# Reading antibody substitutions against a cupin domain protein

Target, a cupin domain protein from Betaproteobacteria: MTRDEFLAALASEGFKEIVTVTREPNQSLDTHAHPFEAKALILAGELSIRAGEAEQRYQPGDVFHLPANESHAERYGPAGVTYLVGRK

Starting antibody Fv: VH: QVQLVQSGAEVKKPGSSVKVSCKASGYTINSGSISWVRQAPGQGLEYLGIIFLIADIANYNEKFKGRVTITADKSTSTAYMELSSLRSEDTAVYYCARGPPTDDSTFGGLDVWGQGTMVTVSS VL: DVVMTQSPLSLPVTLGQPASISCRSSQSLRYDAGTSLLYWFQQRPGQSPRRLIYEASKRDSGVPDRFSGSGSGTDFTLKISRVEAEDVGVYYCMQGLRDPATFGQGTKLEIK

The predicted pose of the binder on its target:
């Protein structure tokens, strides 16, 4: 998915805020949740998200979607990760 | 030639609002972003916020606590910034600037700037 | 907020001599392995800012080649190889990676 296609999707789905997130190489974030729905496009690096027993890996051009209050953990690749995220 | 042309100078009383326009010429504001930056007399540059034009979503510097509203009208290629509850310390030149769609910047590359709009807040 | 610190804040230079301006960020500006989202602007007296350098080292079209940018991560430099009279003004660095975008304090370049 291109950046422009992603932005159009955020508009059509009623997202209210755009944030850029950058994480350092080979770090992780233990299981947590947040009260907002998040939809994000990977711009650089890579990210793994574990929700429950499922784990998915995301690379540049991939999109992830987390419902509000969904518990998840994050792992960042050897180049870190940068992603553009819409929140609502 | 790509240009951003802003509305003229404003003199305002404390507590009022101001709305500054920023019209694109030589291109259409249908992608990329428009950012707003201000400069108080003799001071540096301060970022107010940005509108992502495809998404039609604006992000704001939290310092302004909901006093700033940024919008765009794609049919007229014009972006707007409205600052409410004006104070004397809001006296500044307000600039709009373009974040082109081809730039890797996520919060505006600011490659083209408007001429600036002086807003003076005095009683 | 990412704090951007410029040095020096005042830079008197003899015509034809080189000039160098430092910009440091409180956090890494690395977007990917080869890109840092650091920008340099020139503001001549009475004018709007003009972008000179994007992505730390890339010169905009129409910017004279005596201007060059370098650095990555947190430490960045703008160089002018031979200062000309038209270079008088204030120079700002800006980071565009983290919300909100933030500027350095500015460096006033003057001919002595």

The site spans a target helix (Arg3 to Ala11), a stretch of strand and loop (Phe15 to Pro25), and the strand residues Leu43, Ala44, Thr82 and Leu84. Antibody residues are prefixed H: (heavy) or L: (light), and target residues have no prefix. Numbering is sequential along each chain.

All structures and outcomes here are computed predictions, plausible but unconfirmed by experiment. Each mutant is made from and compared with the working design, the best so far.

## 1. H:Ile54

Problem: How does methionine fare in place of H:Ile54, in CDR-H2?

Solution: It ranks far lower. Isoleucine rests against Asp4, Leu7 and Ala8, whereas the mutant cannot be placed reliably. The helix may prefer a compact, branched side chain to a long, flexible one.

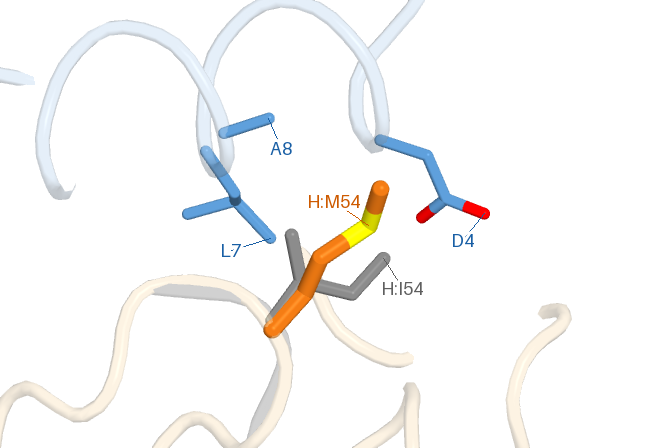
Methionine (orange) in place of H:Ile54 (gray), overlaid on the earlier pose, with target Asp4, Leu7 and Ala8 (blue). Each close-up shows one of several predicted models, with close polar atoms joined by dashes; a bond that most other predictions lack is treated as absent in the text.

## 2. H:Asn59

Problem: What about isoleucine in place of H:Asn59, in CDR-H2?

Solution: The ranking falls sharply. Asparagine touches Ile18 and hydrogen-bonds to its backbone. Isoleucine's side chain cannot form that bond, perhaps explaining why no dependable complex emerges.

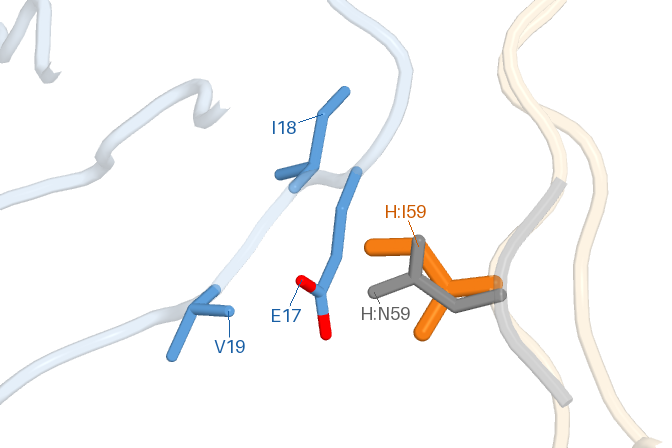
Isoleucine in place of H:Asn59, overlaid on the earlier pose, with Glu17, Ile18 and Val19.

## 3. L:Tyr31

Problem: What happens with phenylalanine in place of L:Tyr31, in CDR-L1?

Solution: This mutant ranks higher and becomes the working design. Contacts with Leu43 and Thr82 persist, including the backbone hydrogen bond to Thr82, and H:Phe107 gains Val19. This largely nonpolar patch may favor a ring without a hydroxyl.

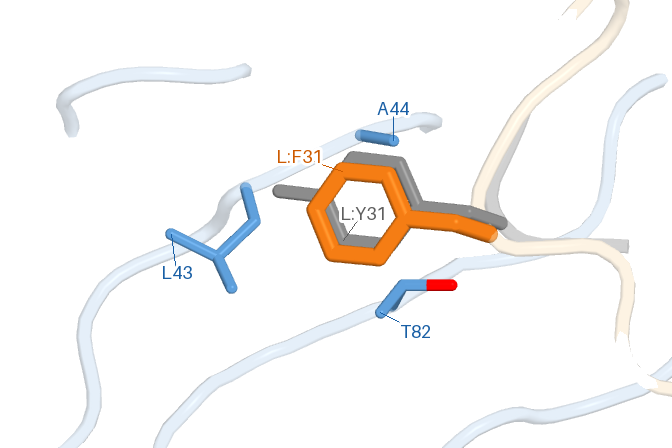
Phenylalanine in place of L:Tyr31, with Leu43, Ala44 and Thr82.

## 4. L:Asp32

Problem: Does isoleucine in place of L:Asp32, in CDR-L1, change the ranking?

Solution: It ranks much lower. Aspartate only grazes Ala44, and the mutant's placement is uncertain, so the contacts do not explain the drop.

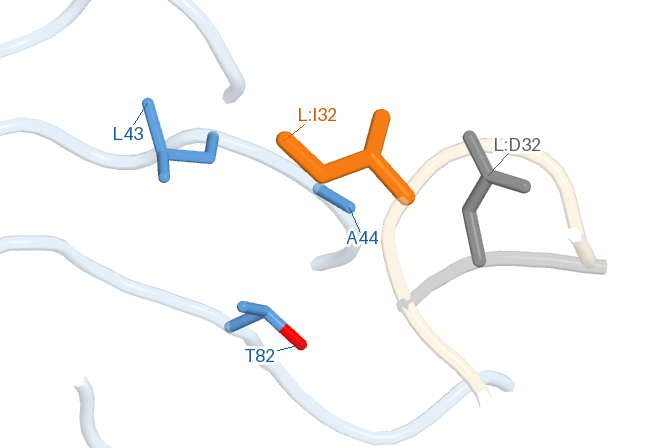
Isoleucine in place of L:Asp32, overlaid on the earlier pose, with Leu43, Ala44 and Thr82.

## 5. H:Ala58

Problem: How does glutamine do in place of H:Ala58, in CDR-H2?

Solution: The mutant ranks far lower, with no trustworthy fit. Alanine scarcely meets Lys16, so crowding within the loop seems a likelier cause than lost contact.

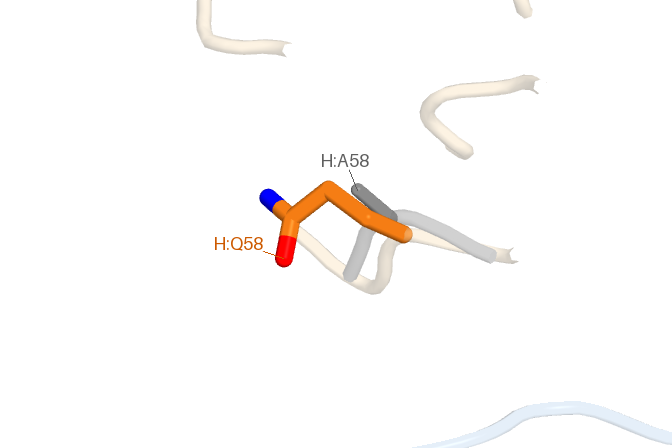
Glutamine in place of H:Ala58, overlaid on the earlier pose.

## 6. H:Ala55, L:Leu97 and L:Asp99

Problem: What follows from glycine in place of H:Ala55 (CDR-H2), with phenylalanine in place of L:Leu97 and glycine in place of L:Asp99 (CDR-L3)?

Solution: Together they rank far lower, leaving the complex uncertain. Previously, H:Ala55 meets Leu7, L:Leu97 brushes Thr20 and Thr22, and L:Asp99 lies near the similarly charged Glu17. Loosening the loops with glycine may outweigh any relief of repulsion, but no substitution can be singled out.

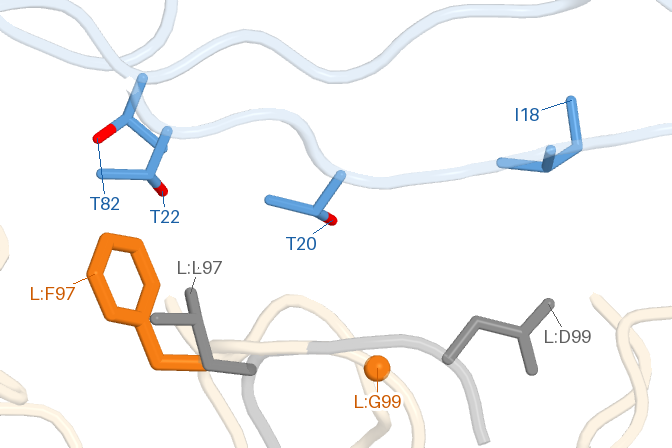
Phenylalanine in place of L:Leu97 and glycine in place of L:Asp99, with Ile18, Thr20, Thr22 and Thr82.

## 7. L:Arg98

Problem: Where does tyrosine in place of L:Arg98, in CDR-L3, rank?

Solution: It ranks about level, and arginine stays. Both residues merely skim Thr22, suggesting a peripheral position in this design.

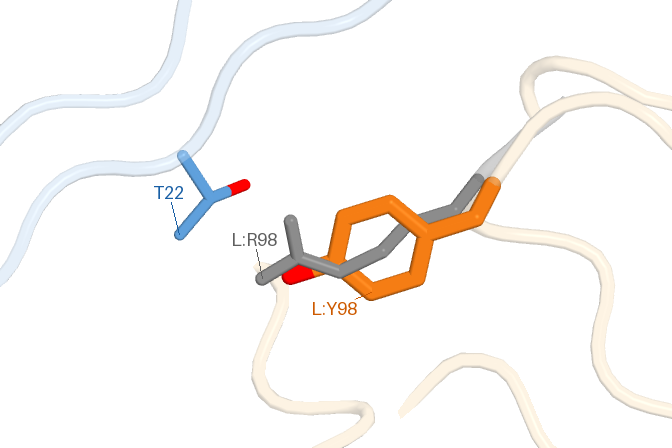
Tyrosine in place of L:Arg98, with Thr22.

## 8. L:Phe31

Problem: What does asparagine do in place of L:Phe31?

Solution: It sends the design far lower, with no reliable placement. A small polar amide probably cannot replace the ring's packing against Leu43 and Thr82, which both phenylalanine and tyrosine supply.

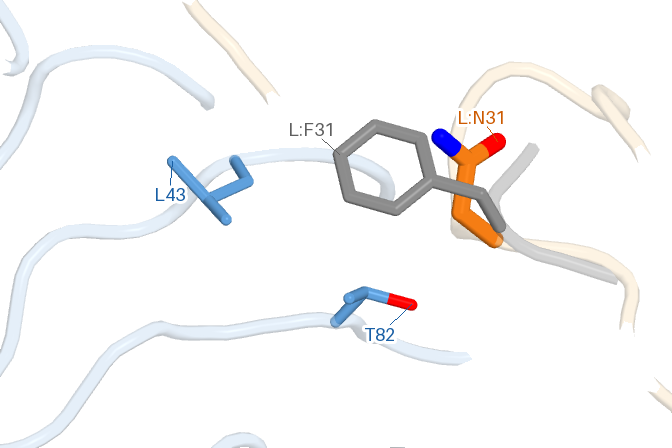
Asparagine in place of L:Phe31, overlaid on the earlier pose, with Leu43 and Thr82.

## 9. H:Ile54, H:Ile57 and L:Arg30

Problem: How do histidine in place of H:Ile54, aspartate in place of H:Ile57 (CDR-H2) and serine in place of L:Arg30 (CDR-L1) fare together?

Solution: The combination ranks much lower, and its arrangement is unclear. Beforehand, H:Ile54 covers the helix, H:Ile57 lies against Phe15, Glu17 and Ile18, and L:Arg30 grazes Thr22. Lost hydrophobic packing and a negative charge near Glu17 are plausible causes that cannot be separated here.

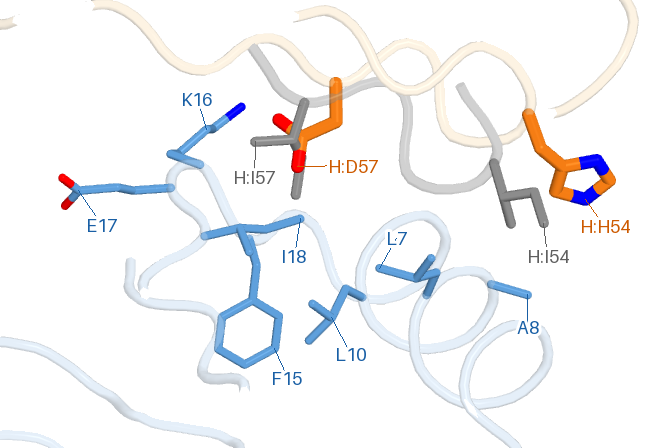
Histidine in place of H:Ile54 and aspartate in place of H:Ile57, overlaid on the earlier pose, with Leu7, Ala8, Phe15, Glu17 and Ile18.

## 10. H:Ile57

Problem: What is the effect of tryptophan in place of H:Ile57?

Solution: The mutant ranks lower and cannot be positioned with confidence. Tryptophan may be too bulky for the space isoleucine fills beside Phe15, Glu17 and Ile18.

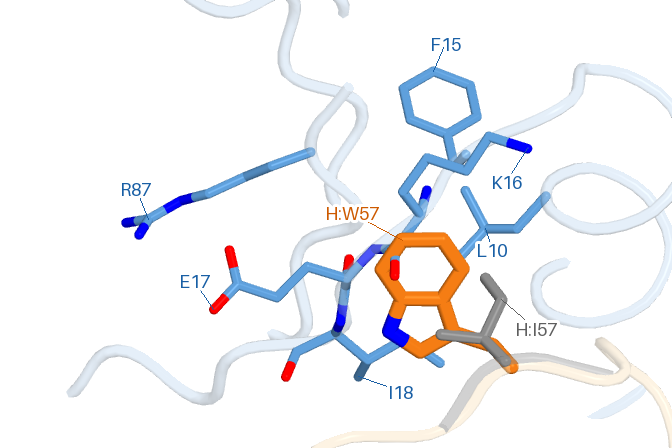
Tryptophan in place of H:Ile57, overlaid on the earlier pose, with Phe15, Lys16, Glu17 and Ile18.

## 11. H:Phe52

Problem: How does tyrosine fare in place of H:Phe52, in CDR-H2?

Solution: It ranks higher and is carried forward. The ring keeps Ile18 and also reaches Leu7. Elsewhere, L:Phe31 gains Ala44, L:Leu97 settles against Thr22, L:Arg98 forms a salt bridge with Glu24, and L:Asp99 no longer sits near Glu17. These shifts may outweigh losing H:Phe107's contact with Val19 and L:Phe31's backbone bond to Thr82.

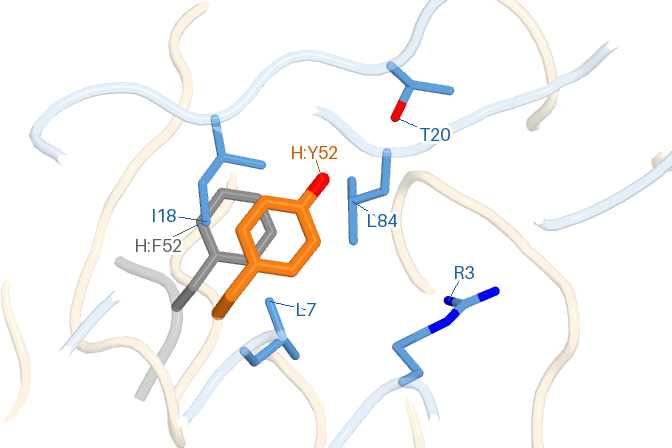
Tyrosine in place of H:Phe52, with Arg3, Leu7, Ile18, Thr20 and Leu84.

## 12. H:Ile57, L:Phe31 and L:Leu97

Problem: What comes of leucine in place of H:Ile57, tyrosine in place of L:Phe31 and glutamine in place of L:Leu97?

Solution: The result ranks far lower. H:Leu57 trades Glu17 for Leu10, L:Tyr31 keeps Ala44 but loses Leu43 and Thr82, and L:Gln97 only brushes Thr20 and Thr22. H:Ile54 also loses Ala8. Thinner packing across the site probably matters, though each substitution's share is unknown.

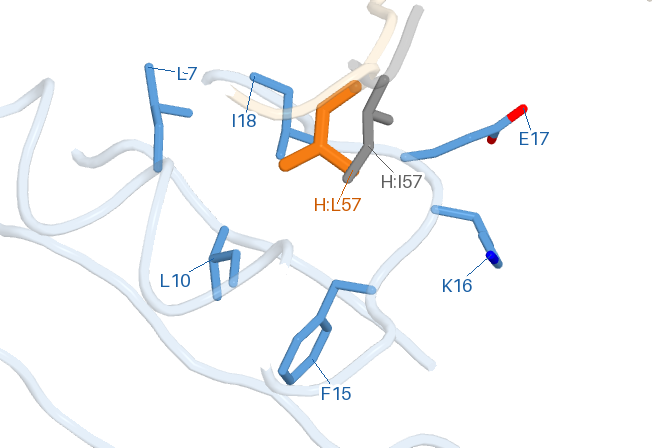
Leucine in place of H:Ile57, with Leu10, Lys16, Glu17 and Ile18.

## 13. H:Thr106

Problem: What about proline in place of H:Thr106, in CDR-H3?

Solution: Proline ranks lower. Both residues contact Thr20. H:Ile57 gains Ala11 and H:Lys65 forms a salt bridge with Glu17, but H:Ile54 loses Ala8. That loss, or proline's rigidity and lack of hydrogen-bond donors, may outweigh the gains.

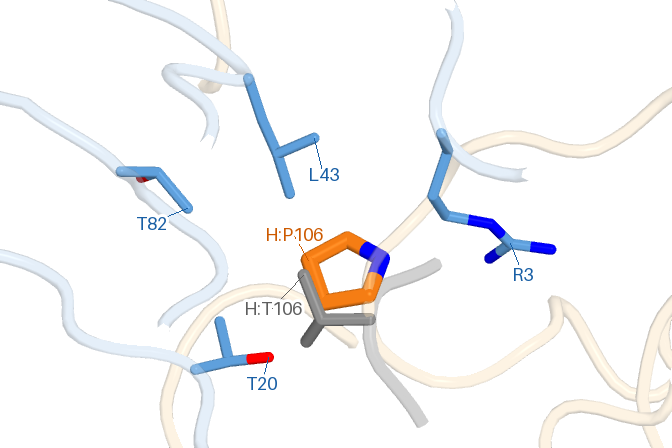
Proline in place of H:Thr106, with Arg3, Thr20, Leu43 and Thr82.

## 14. H:Ile54, H:Ala55 and H:Asn59

Problem: How do phenylalanine in place of H:Ile54, valine in place of H:Ala55 and tyrosine in place of H:Asn59 rank together?

Solution: They rank far lower, with no convincing complex. Larger side chains may crowd the helix around Leu7, and asparagine's bond to the Ile18 backbone is given up. Any of these could contribute.

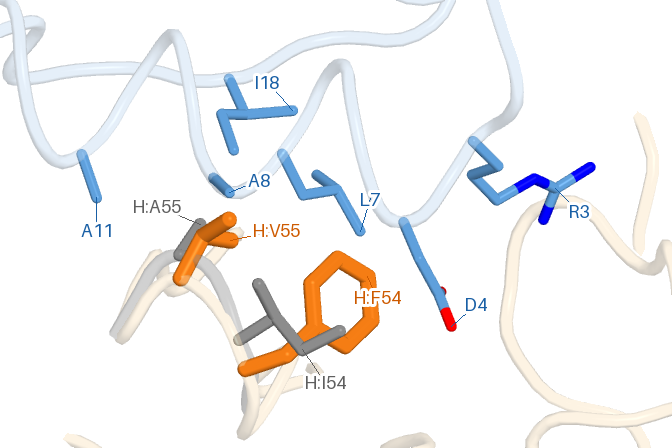
Phenylalanine in place of H:Ile54 and valine in place of H:Ala55, overlaid on the earlier pose, with Asp4, Leu7, Ala8 and Ala11.

## 15. H:Tyr52, H:Asp104 and L:Arg98

Problem: What happens with leucine in place of H:Tyr52, leucine in place of H:Asp104 (CDR-H3) and asparagine in place of L:Arg98?

Solution: The mutant ranks higher, and all three are kept. H:Leu52 holds Ile18 but loses Leu7, and H:Leu104 preserves the backbone hydrogen bond to Arg3. L:Asn98 gives up Thr22 and the Glu24 salt bridge, just grazing Thr20.

Elsewhere, H:Thr106 and the H:Pro101 backbone gain hydrogen bonds to Arg3, and H:Phe107 gains Ile18, while H:Ile57 loses Glu17 and H:Thr106 loses Thr20. Better seating of CDR-H3 may explain the rise, but no single substitution can be credited.

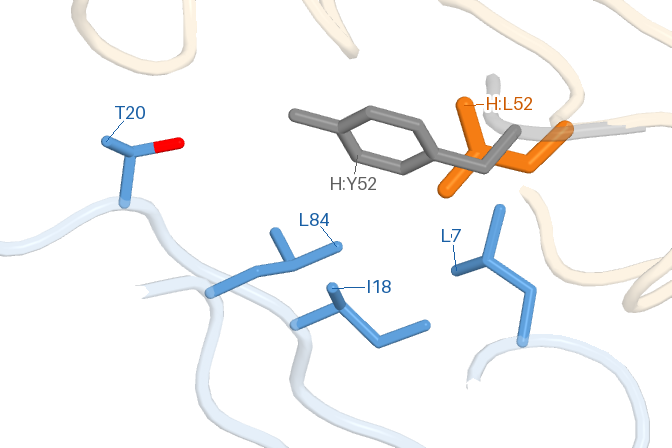
Leucine in place of H:Tyr52, with Leu7, Ile18, Thr20 and Leu84.

## What the predictions favor

Mutant 15 is the overall best, ranking far higher than the start, with a confidently predicted interface. It carries H:Leu52, H:Leu104, L:Phe31 and L:Asn98.

Final design: VH: QVQLVQSGAEVKKPGSSVKVSCKASGYTINSGSISWVRQAPGQGLEYLGIILLIADIANYNEKFKGRVTITADKSTSTAYMELSSLRSEDTAVYYCARGPPTDLSTFGGLDVWGQGTMVTVSS VL: DVVMTQSPLSLPVTLGQPASISCRSSQSLRFDAGTSLLYWFQQRPGQSPRRLIYEASKRDSGVPDRFSGSGSGTDFTLKISRVEAEDVGVYYCMQGLNDPATFGQGTKLEIK

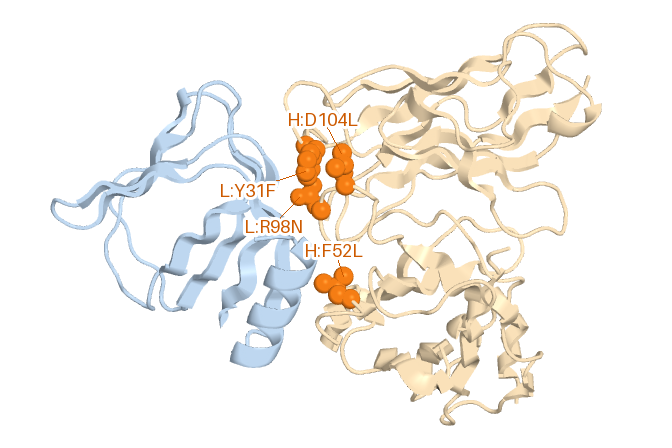
The final complex, with the target pale blue, the antibody pale orange and side chains differing from the start as orange spheres.

In CDR-H2, the predictions favor compact nonpolar side chains: H:Ile54 and H:Ala55 against the helix, and H:Ile57 against Lys16 and Ile18. Beside them, H:Ala58 stays small and H:Asn59 offers an amide to the Ile18 backbone. Leucine or an aromatic ring at H:52 can cover Ile18.

In CDR-H3, they favor hydrogen bonds to Arg3 from H:Thr106 and the backbones of H:Pro101, H:Asp103 and H:Leu104, with H:Phe107's ring over Ile18, Val19 and Leu84. The preferred light chain sets L:Phe31 against Leu43, Ala44 and Thr82, rests L:Leu97 on Thr22, and pairs L:Arg30 with Glu24.

They disfavor extra bulk at H:57 or H:58, methionine at H:54, isoleucine at H:59 or L:32, a small polar residue at L:31, and proline at H:106.